Researcher: The target is bacterial dephospho-CoA kinase.

Target sequence: MVKWENYREKLEYLKKCFEEKECLSADVEVRLLLPGDEGFQLDRNVPYLLVRYYLDGDNYRERKIELFEYYLDKDIKELMSFLTALVKEFIAEVEQTEYGGG

Starting minibinder: NFLSEEELEQLRSMSAEEAAEYLLRIAAAKGIDPKNVMFFAAEDDPDRGYAAIRDGDNIYVLFFVRDSDGRWRIRMRSFPAEDNQ

Backbone model:
Amino acid sequence: MVKWENYREKLEYLKKCFEEKECLSADVEVRLLLPGDEGFQLDRNVPYLLVRYYLDGDNYRERKIELFEYYLDKDIKELMSFLTALVKEFIAEVEQTEYGGG
Amino acid sequence: NFLSEEELEQLRSMSAEEAAEYLLRIAAAKGIDPKNVMFFAAEDDPDRGYAAIRDGDNIYVLFFVRDSDGRWRIRMRSFPAEDNQ
């Protein structure tokens, strides 16, 4: 299945956008991984956003958010806006679980 | 808030497919174009997922986790849409 490859240039651009994104926490790493990339971890050929929140040293929480092909037809600014909101939700979840008590 | 307590209660016992359809109907009733409703899988896990709904300058993110009873536990947060230029 190679449907995502039709969007390779768009996905590479998204990858660089997340590498340069400064509005997220200093403790957060976001990477977009494509099938075939070093470190790709899904058993399916689906691009995904890897979000890591570092608690201390090598201790982190992570989430993989899968990008299905039909989302890739969306305008890149709109898609970035949705993906950024999902990343922020994960950050809020980790912070509430690890620091908020309750 | 985006969802009423009654709507949340109805979602808890739905399948993933039913929940997605229901969320689209709720969004439509609020005048939200379906192109502003997106669903995402998380962790290659059918018991976890996201719905993201854009309404104007805000995006509502609903995180779904299915508990051991087969019911959805739902957390909702809202964030400013980044592309509001």
């Amino acid at each position: 299945m190679v449907k995502w490859e039709n969007y390779r240039e768009k996905l590479e651009y998204l990858k660089k956008c997340f590498e340069e994104k400064e509005c997220l926490s200093a403790d957060v790493e976001v990477r977009l991984l494509l099938p075939g990339d070093e470190g790709f971890q899904l058993d399916r050929n689906v691009p995904y956003l890897l979000v890591r929140y570092y608690l201390d040293g090598d201790n982190y929480r992570e989430r993989k958010i899968e990008l299905f092909e039909y989302y890739l037809d969306k305008d890149i600014k709109e898609l970035m806006s949705f993906l950024t909101a999902l990343v922020k939700e994960f950050i809020a979840e980790v912070e509430q679980t690890e620091y908020g008590g309750g | 808030n985006f969802l009423s307590e009654e709507e949340l209660e109805q979602l808890r016992s739905m399948s993933a497919e039913e929940a997605a359809e229901y969320l689209l109907r709720i969004a439509a009733a609020k005048g939200i174009d379906p192109k502003n409703v997106m669903f995402f899988a998380a962790e290659d896990d059918p018991d976890r997922g996201y719905a993201a709904i854009r309404d104007g300058d805000n995006i509502y993110v609903l995180f779904f986790v299915r508990d051991s009873d087969g019911r959805w536990r739902i957390r909702m947060r809202s964030f400013p849409a980044e592309d509001n230029q």

Modeller: Every structure and binding outcome here comes from prediction rather than measurement.

Researcher: Does predicted binding survive the binder replacement Y50->V intact?

Modeller: Yes, intact, and the starting design remains the running best. The binder's strand residue Y50 hydrogen-bonds to target R63 and rests against R63, I65 and L86, whereas valine only grazes L86. New salt bridges from binder R75 and R77 to target E93 may offset the loss.

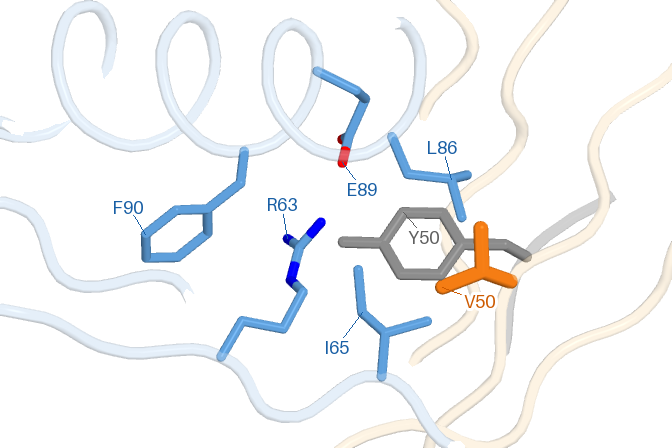
Y50->V near target R63, I65 and L86, with the old side chain gray, the new one orange and target residues blue. Here and below, any dashes link polar atoms that lie close in one sampled model; the text goes by what most predictions agree on, which may be fewer bonds.

Researcher: Is this binder improved by F39->L?

Modeller: It appears not; predicted binding worsens greatly. Either residue at this strand position hydrogen-bonds to target Y71 through its backbone. Nearby, though, binder F40 loses target L83, and binder A41 loses its backbone pairing with target E66. The phenylalanine may help hold the strand in its binding shape.

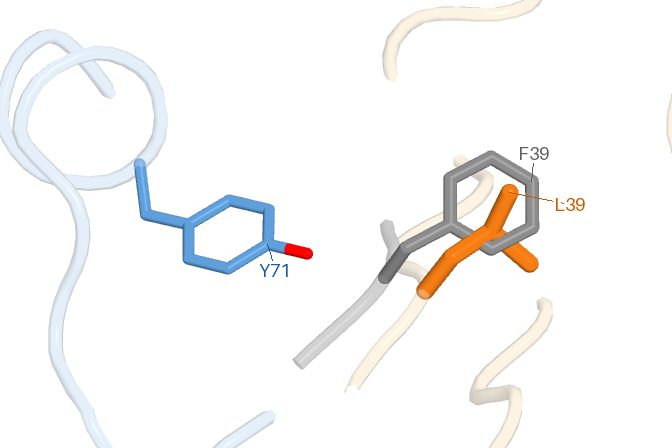
F39->L beside target Y71.

Researcher: True or false: F39->L/F40->Y would boost the binder's affinity for the target.

Modeller: False; predicted affinity goes far down. Binder F40 nestles among target I65, Y71, L83 and L86, while tyrosine keeps only I65 and L86. The binder's A41 again loses its pairing with target E66. F39->L is very damaging alone, so the tyrosine's share is unclear.

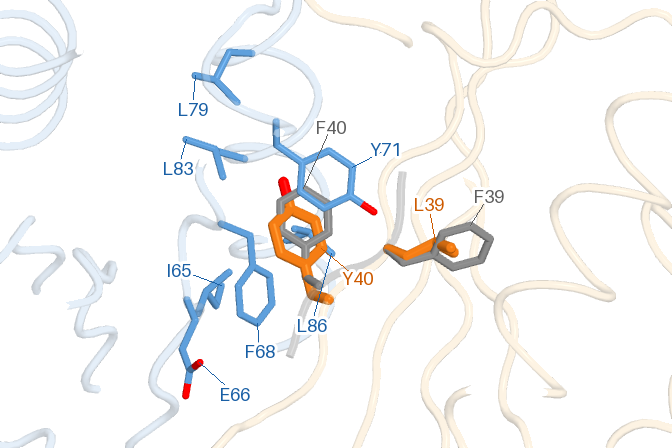
F39->L/F40->Y with target I65, Y71, L83 and L86.

Researcher: Is it correct to say that the A41->Q variant outperforms the running best in binding the target?

Modeller: Incorrect; predicted performance is on par, so alanine stays. Both residues pair backbone to backbone with target E66 and lie against E66 and F68. A main-chain bond needs no particular side chain, which may explain the tolerance.

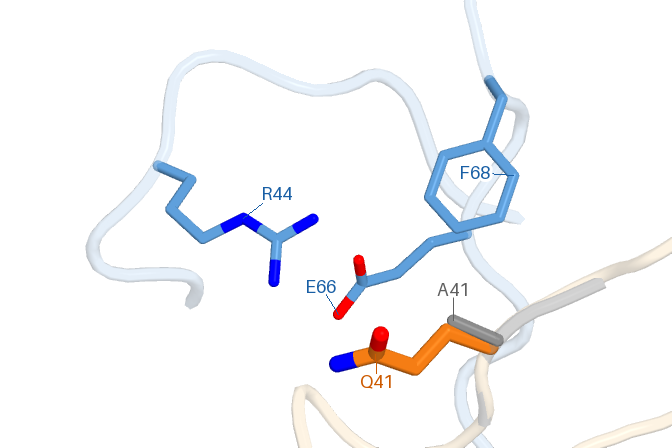
A41->Q beside target E66 and F68.

Researcher: Where does the E43->D/E82->L variant stand relative to the running best?

Modeller: Ahead in predicted binding, and it becomes the running best. In a binder loop, the shorter D43 keeps glutamate's hydrogen bonds to the backbone of target K64 and adds a salt bridge to target R63. In another loop, L82 keeps the backbone bond to target S81 and adds packing against T84. Binder F40 also reaches target L67. Either replacement could be responsible, or both.

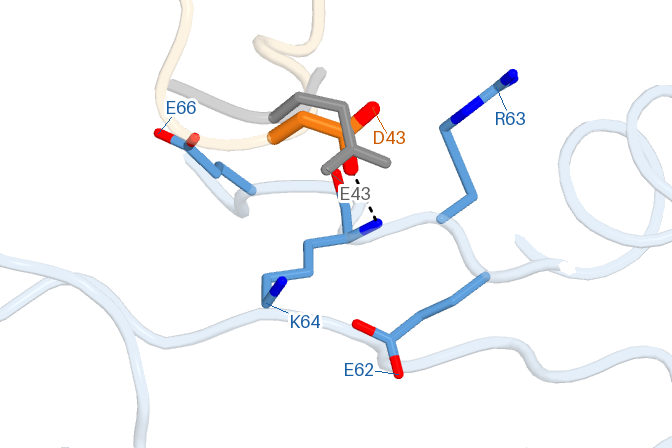
E43->D with target R63, K64 and E66.

Researcher: Would you expect I53->S to loosen this binder's hold on the target?

Modeller: Yes, the modelled hold loosens greatly. Both residues only brush target F82, so the contacts don't explain it. Perhaps this strand isoleucine supports the binder's own core, which a small polar serine would do poorly.

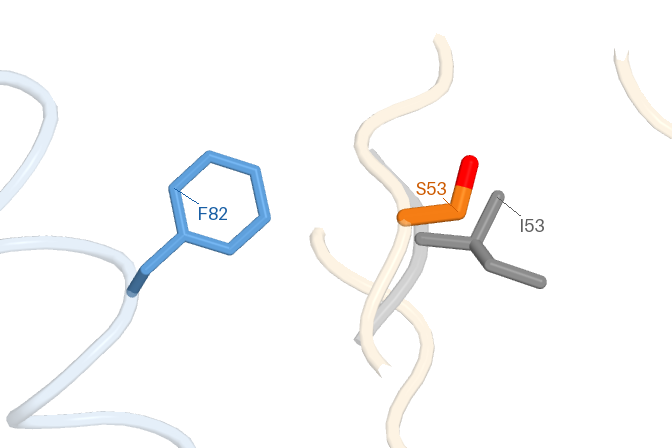
I53->S near target F82.

Researcher: Does binding survive D43->H intact?

Modeller: No, it is predicted to weaken. Histidine keeps the backbone pairing with target K64 and hydrogen-bonds to target E66, but shifts toward target L42 and gives up the salt bridge to R63. Binder A41 and D44 also lose contacts with target E66. The negative charge seems to matter here.

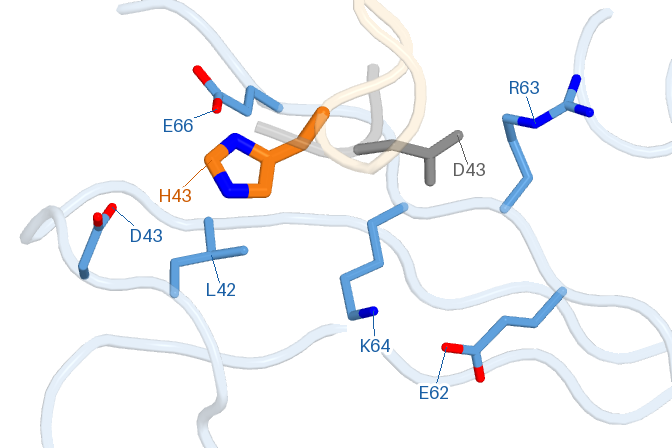
D43->H among target L42, R63, K64 and E66.

Researcher: Is this binder improved by R54->L?

Modeller: It appears so; predicted binding improves, and this design becomes the running best. Both side chains at this strand position lean on target F82, but leucine presumably suits the aromatic ring better than a flexible, charged arginine does. Binder D43 also gains a backbone hydrogen bond to target E66.

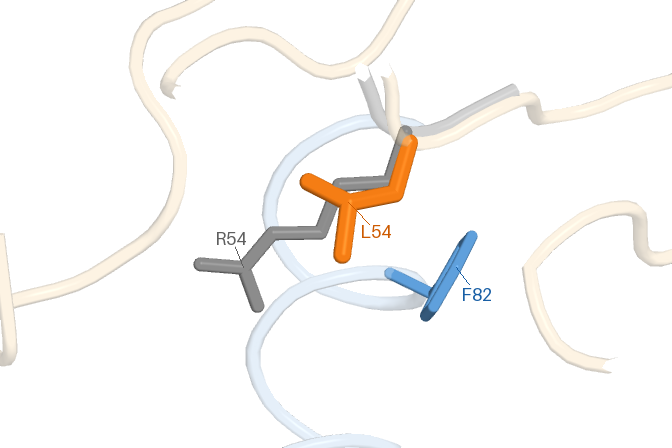
R54->L against target F82.

Researcher: True or false: F40->Y/F63->Y would boost the binder's affinity.

Modeller: False; computed affinity goes down. Binder Y40 loses phenylalanine's contact with target Y71 and brings a hydroxyl into a greasy patch. On another strand, binder Y63 gains a hydrogen bond to target R63 but leaves E93, and binder Y50 stops packing against that arginine. The blame can't be assigned to either replacement.

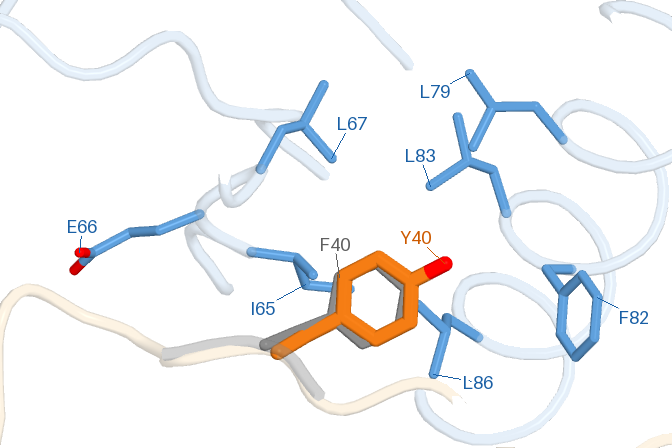
F40->Y among target I65, F82, L83 and L86.

Researcher: Is it correct to say that the L82->I variant outperforms the running best?

Modeller: Incorrect; the two are predicted to be on par, and leucine stays. Isoleucine keeps the backbone bond to target S81 and the packing on T84, though not the packing on S81. Either branched hydrophobic side chain seems adequate.

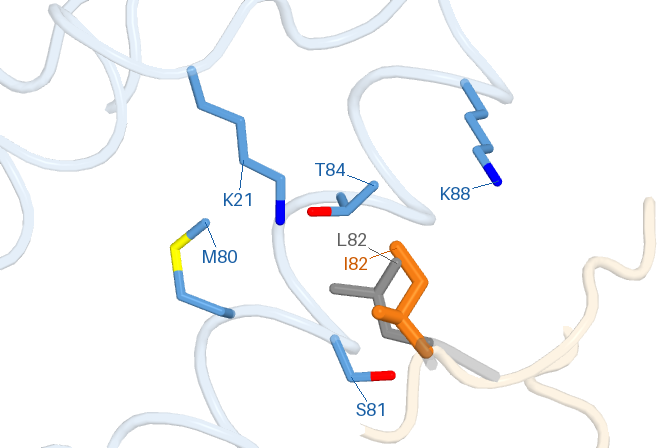
L82->I beside target S81 and T84.

Researcher: Where does the D43->R variant stand relative to the running best?

Modeller: Far behind in predicted binding. Arginine forms salt bridges with the target's own D43 and E66, but abandons target R63 and sits close to the positive target R44. As with histidine, new polar contacts apparently cannot replace aspartate's fit beside R63.

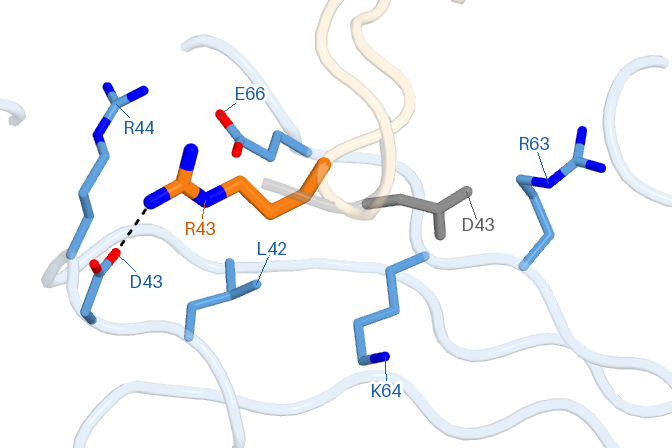
D43->R among target D43, R44, R63 and E66.

Researcher: Would you expect F79->H to loosen the binder's hold?

Modeller: No, the predicted hold is unchanged, and phenylalanine stays. From this binder strand, both rings cover target helix residues A85, K88 and E89, and histidine adds a hydrogen bond to E89. This partly charged surface seems to accept either ring.

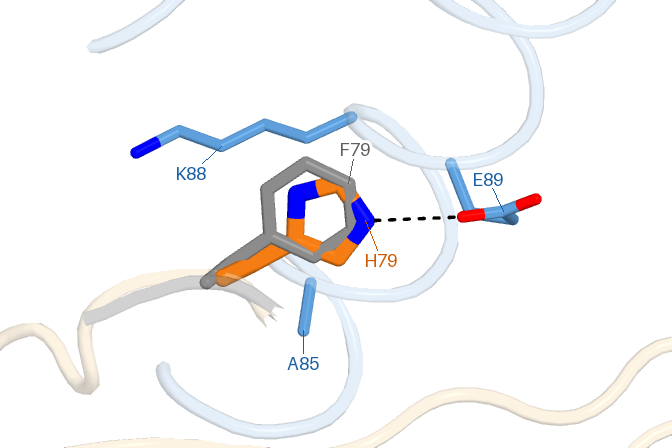
F79->H against target A85, K88 and E89.

Researcher: Does binding survive A41->L/L82->M intact?

Modeller: No, it weakens in the prediction. Binder L41 retains alanine's contacts with target E66 and F68, while M82 makes no lasting contact where leucine held target S81 and T84. Backbone bonds from binder F39 to target Y70 and from binder D43 to target E66 also go. Methionine is a plausible cause, but neither replacement is seen alone.

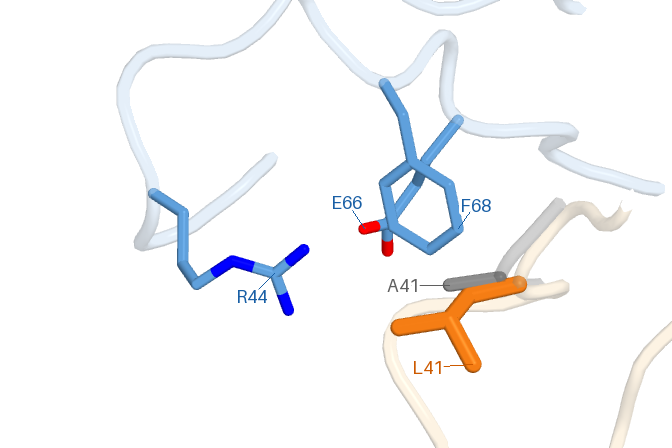
A41->L beside target E66 and F68.

Researcher: Is this binder improved by A42->R?

Modeller: It appears not; predicted binding is much worse. This strand alanine lightly touches target R63, K64 and E66. Arginine presses a positive charge against R63, and binder A41 loses its backbone pairing with target E66. Repulsion and bulk probably both disturb the strand.

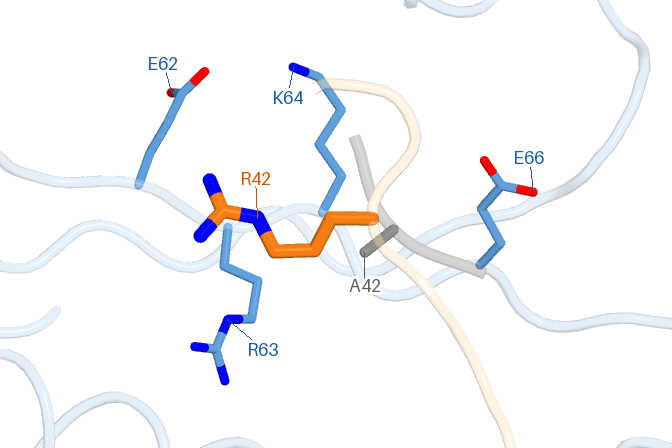
A42->R near target R63, K64 and E66.

Researcher: True or false: V61->Q would boost the binder's affinity.

Modeller: False; predicted affinity falls sharply. Binder V61 sits on a strand against target A85 and E89. With glutamine, the complex has no reliably predicted arrangement, so its contacts are unknown. A longer polar side chain may not fit so close to the helix.

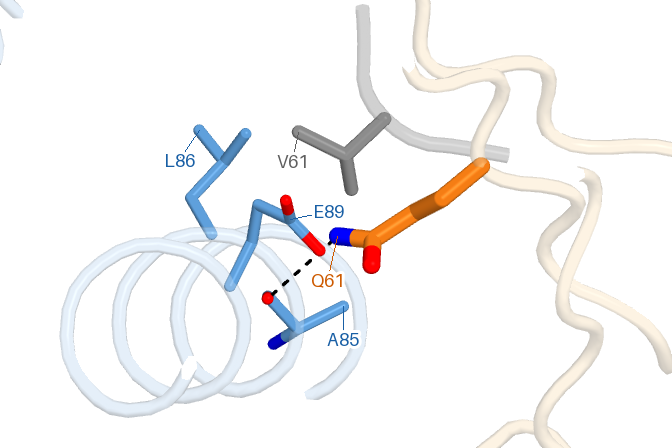
V61->Q with target A85, L86 and E89.

Researcher: Is it correct to say that the M38->Y variant outperforms the running best?

Modeller: Incorrect; it is predicted to underperform by a wide margin. Tyrosine keeps this strand methionine's contacts with target Y71, K74 and F82 and adds a hydrogen bond to E78, though binder D43 loses its backbone bond to target E66. The contacts hardly explain such a drop; a rigid ring may fit less well than a flexible chain.

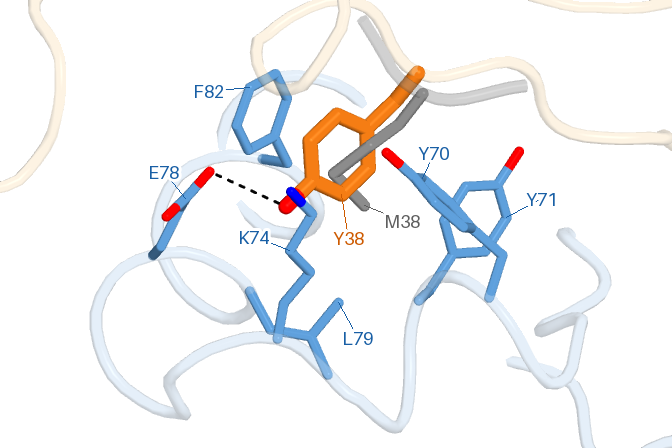
M38->Y among target Y71, K74, E78 and F82.

Researcher: Where does the A42->G variant stand relative to the running best?

Modeller: Far behind, by prediction. Of alanine's light contacts, only target K64 remains, and binder A41 and D43 lose contacts with target E66. Glycine probably makes the strand too flexible, so smallness alone is not enough.

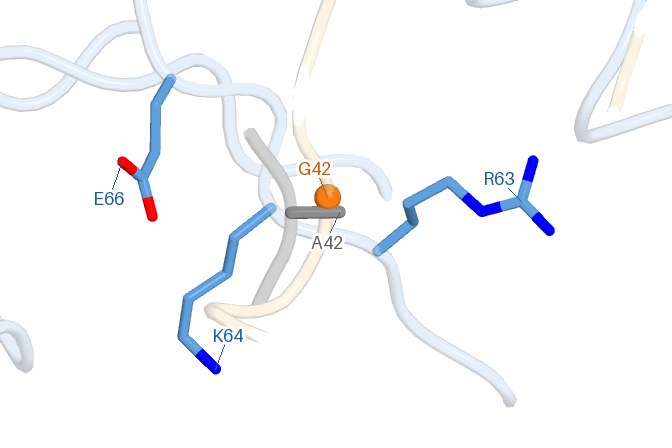
A42->G near target R63, K64 and E66.

Researcher: Would you expect F40->Y/A42->F to loosen the binder's hold?

Modeller: Yes, the modelled hold loosens greatly. Binder Y40 keeps phenylalanine's partners, while F42 presses against target R63 and I65, and binder D43 loses its salt bridge to R63. Crowding at position 42 would fit the arginine result, though the tyrosine may contribute.

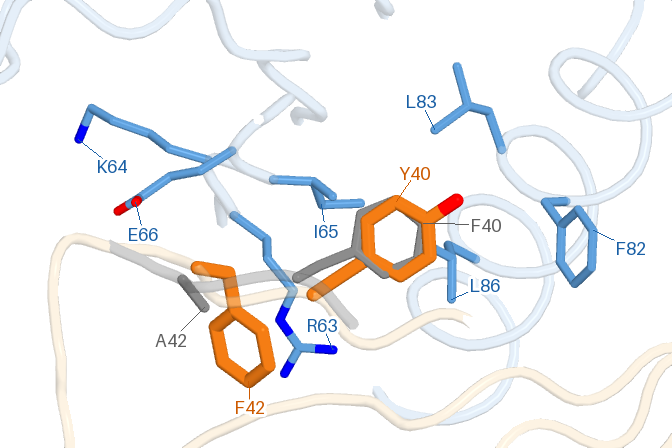
F40->Y/A42->F with target R63, I65, L83 and L86.

Researcher: Which design is best overall?

Modeller: The one carrying E43->D/R54->L/E82->L, which has a confidently modelled interface and is predicted to bind far better than the start.

Its sequence: NFLSEEELEQLRSMSAEEAAEYLLRIAAAKGIDPKNVMFFAADDDPDRGYAAILDGDNIYVLFFVRDSDGRWRIRMRSFPALDNQ

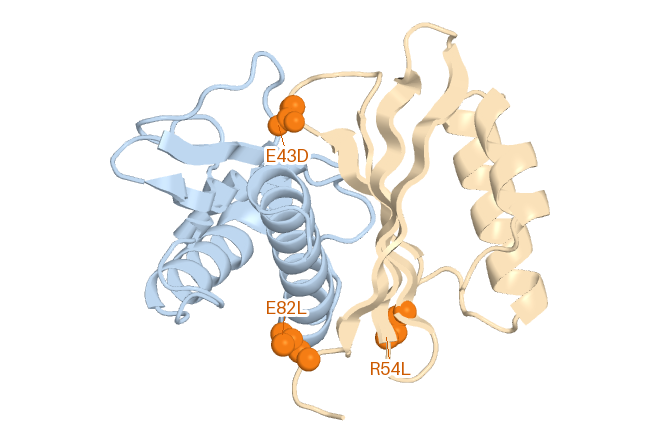
The final complex, with the target pale blue, the binder pale orange and side chains that differ from the start as orange spheres.

Researcher: What does this target want from a binder?

Modeller: The predictions favor a binder whose A41 and D43 pair with the backbone of target E66 and K64. Alanine at binder position 42 and a short acid at 43 suit the region around target R63. They also favor hydrophobic cover for the target's helix and its surroundings: binder F40 against I65, L83 and L86, binder M38 and L54 against F82, and compact V61 against A85. Leucine or isoleucine suits binder position 82, beside target T84. Binder F39 and I53 are worth keeping, probably for structural support, while positions 41, 50 and 79 tolerate glutamine, valine and histidine respectively.

The predictions disfavor arginine or glycine at binder position 42, arginine or histidine at 43, tyrosine at 38 and glutamine at 61. Designs with tyrosine at 40 also fare worse, though always alongside another replacement. An added hydrogen bond or salt bridge is no guarantee of better predicted binding, especially when contacts along the paired strand are lost.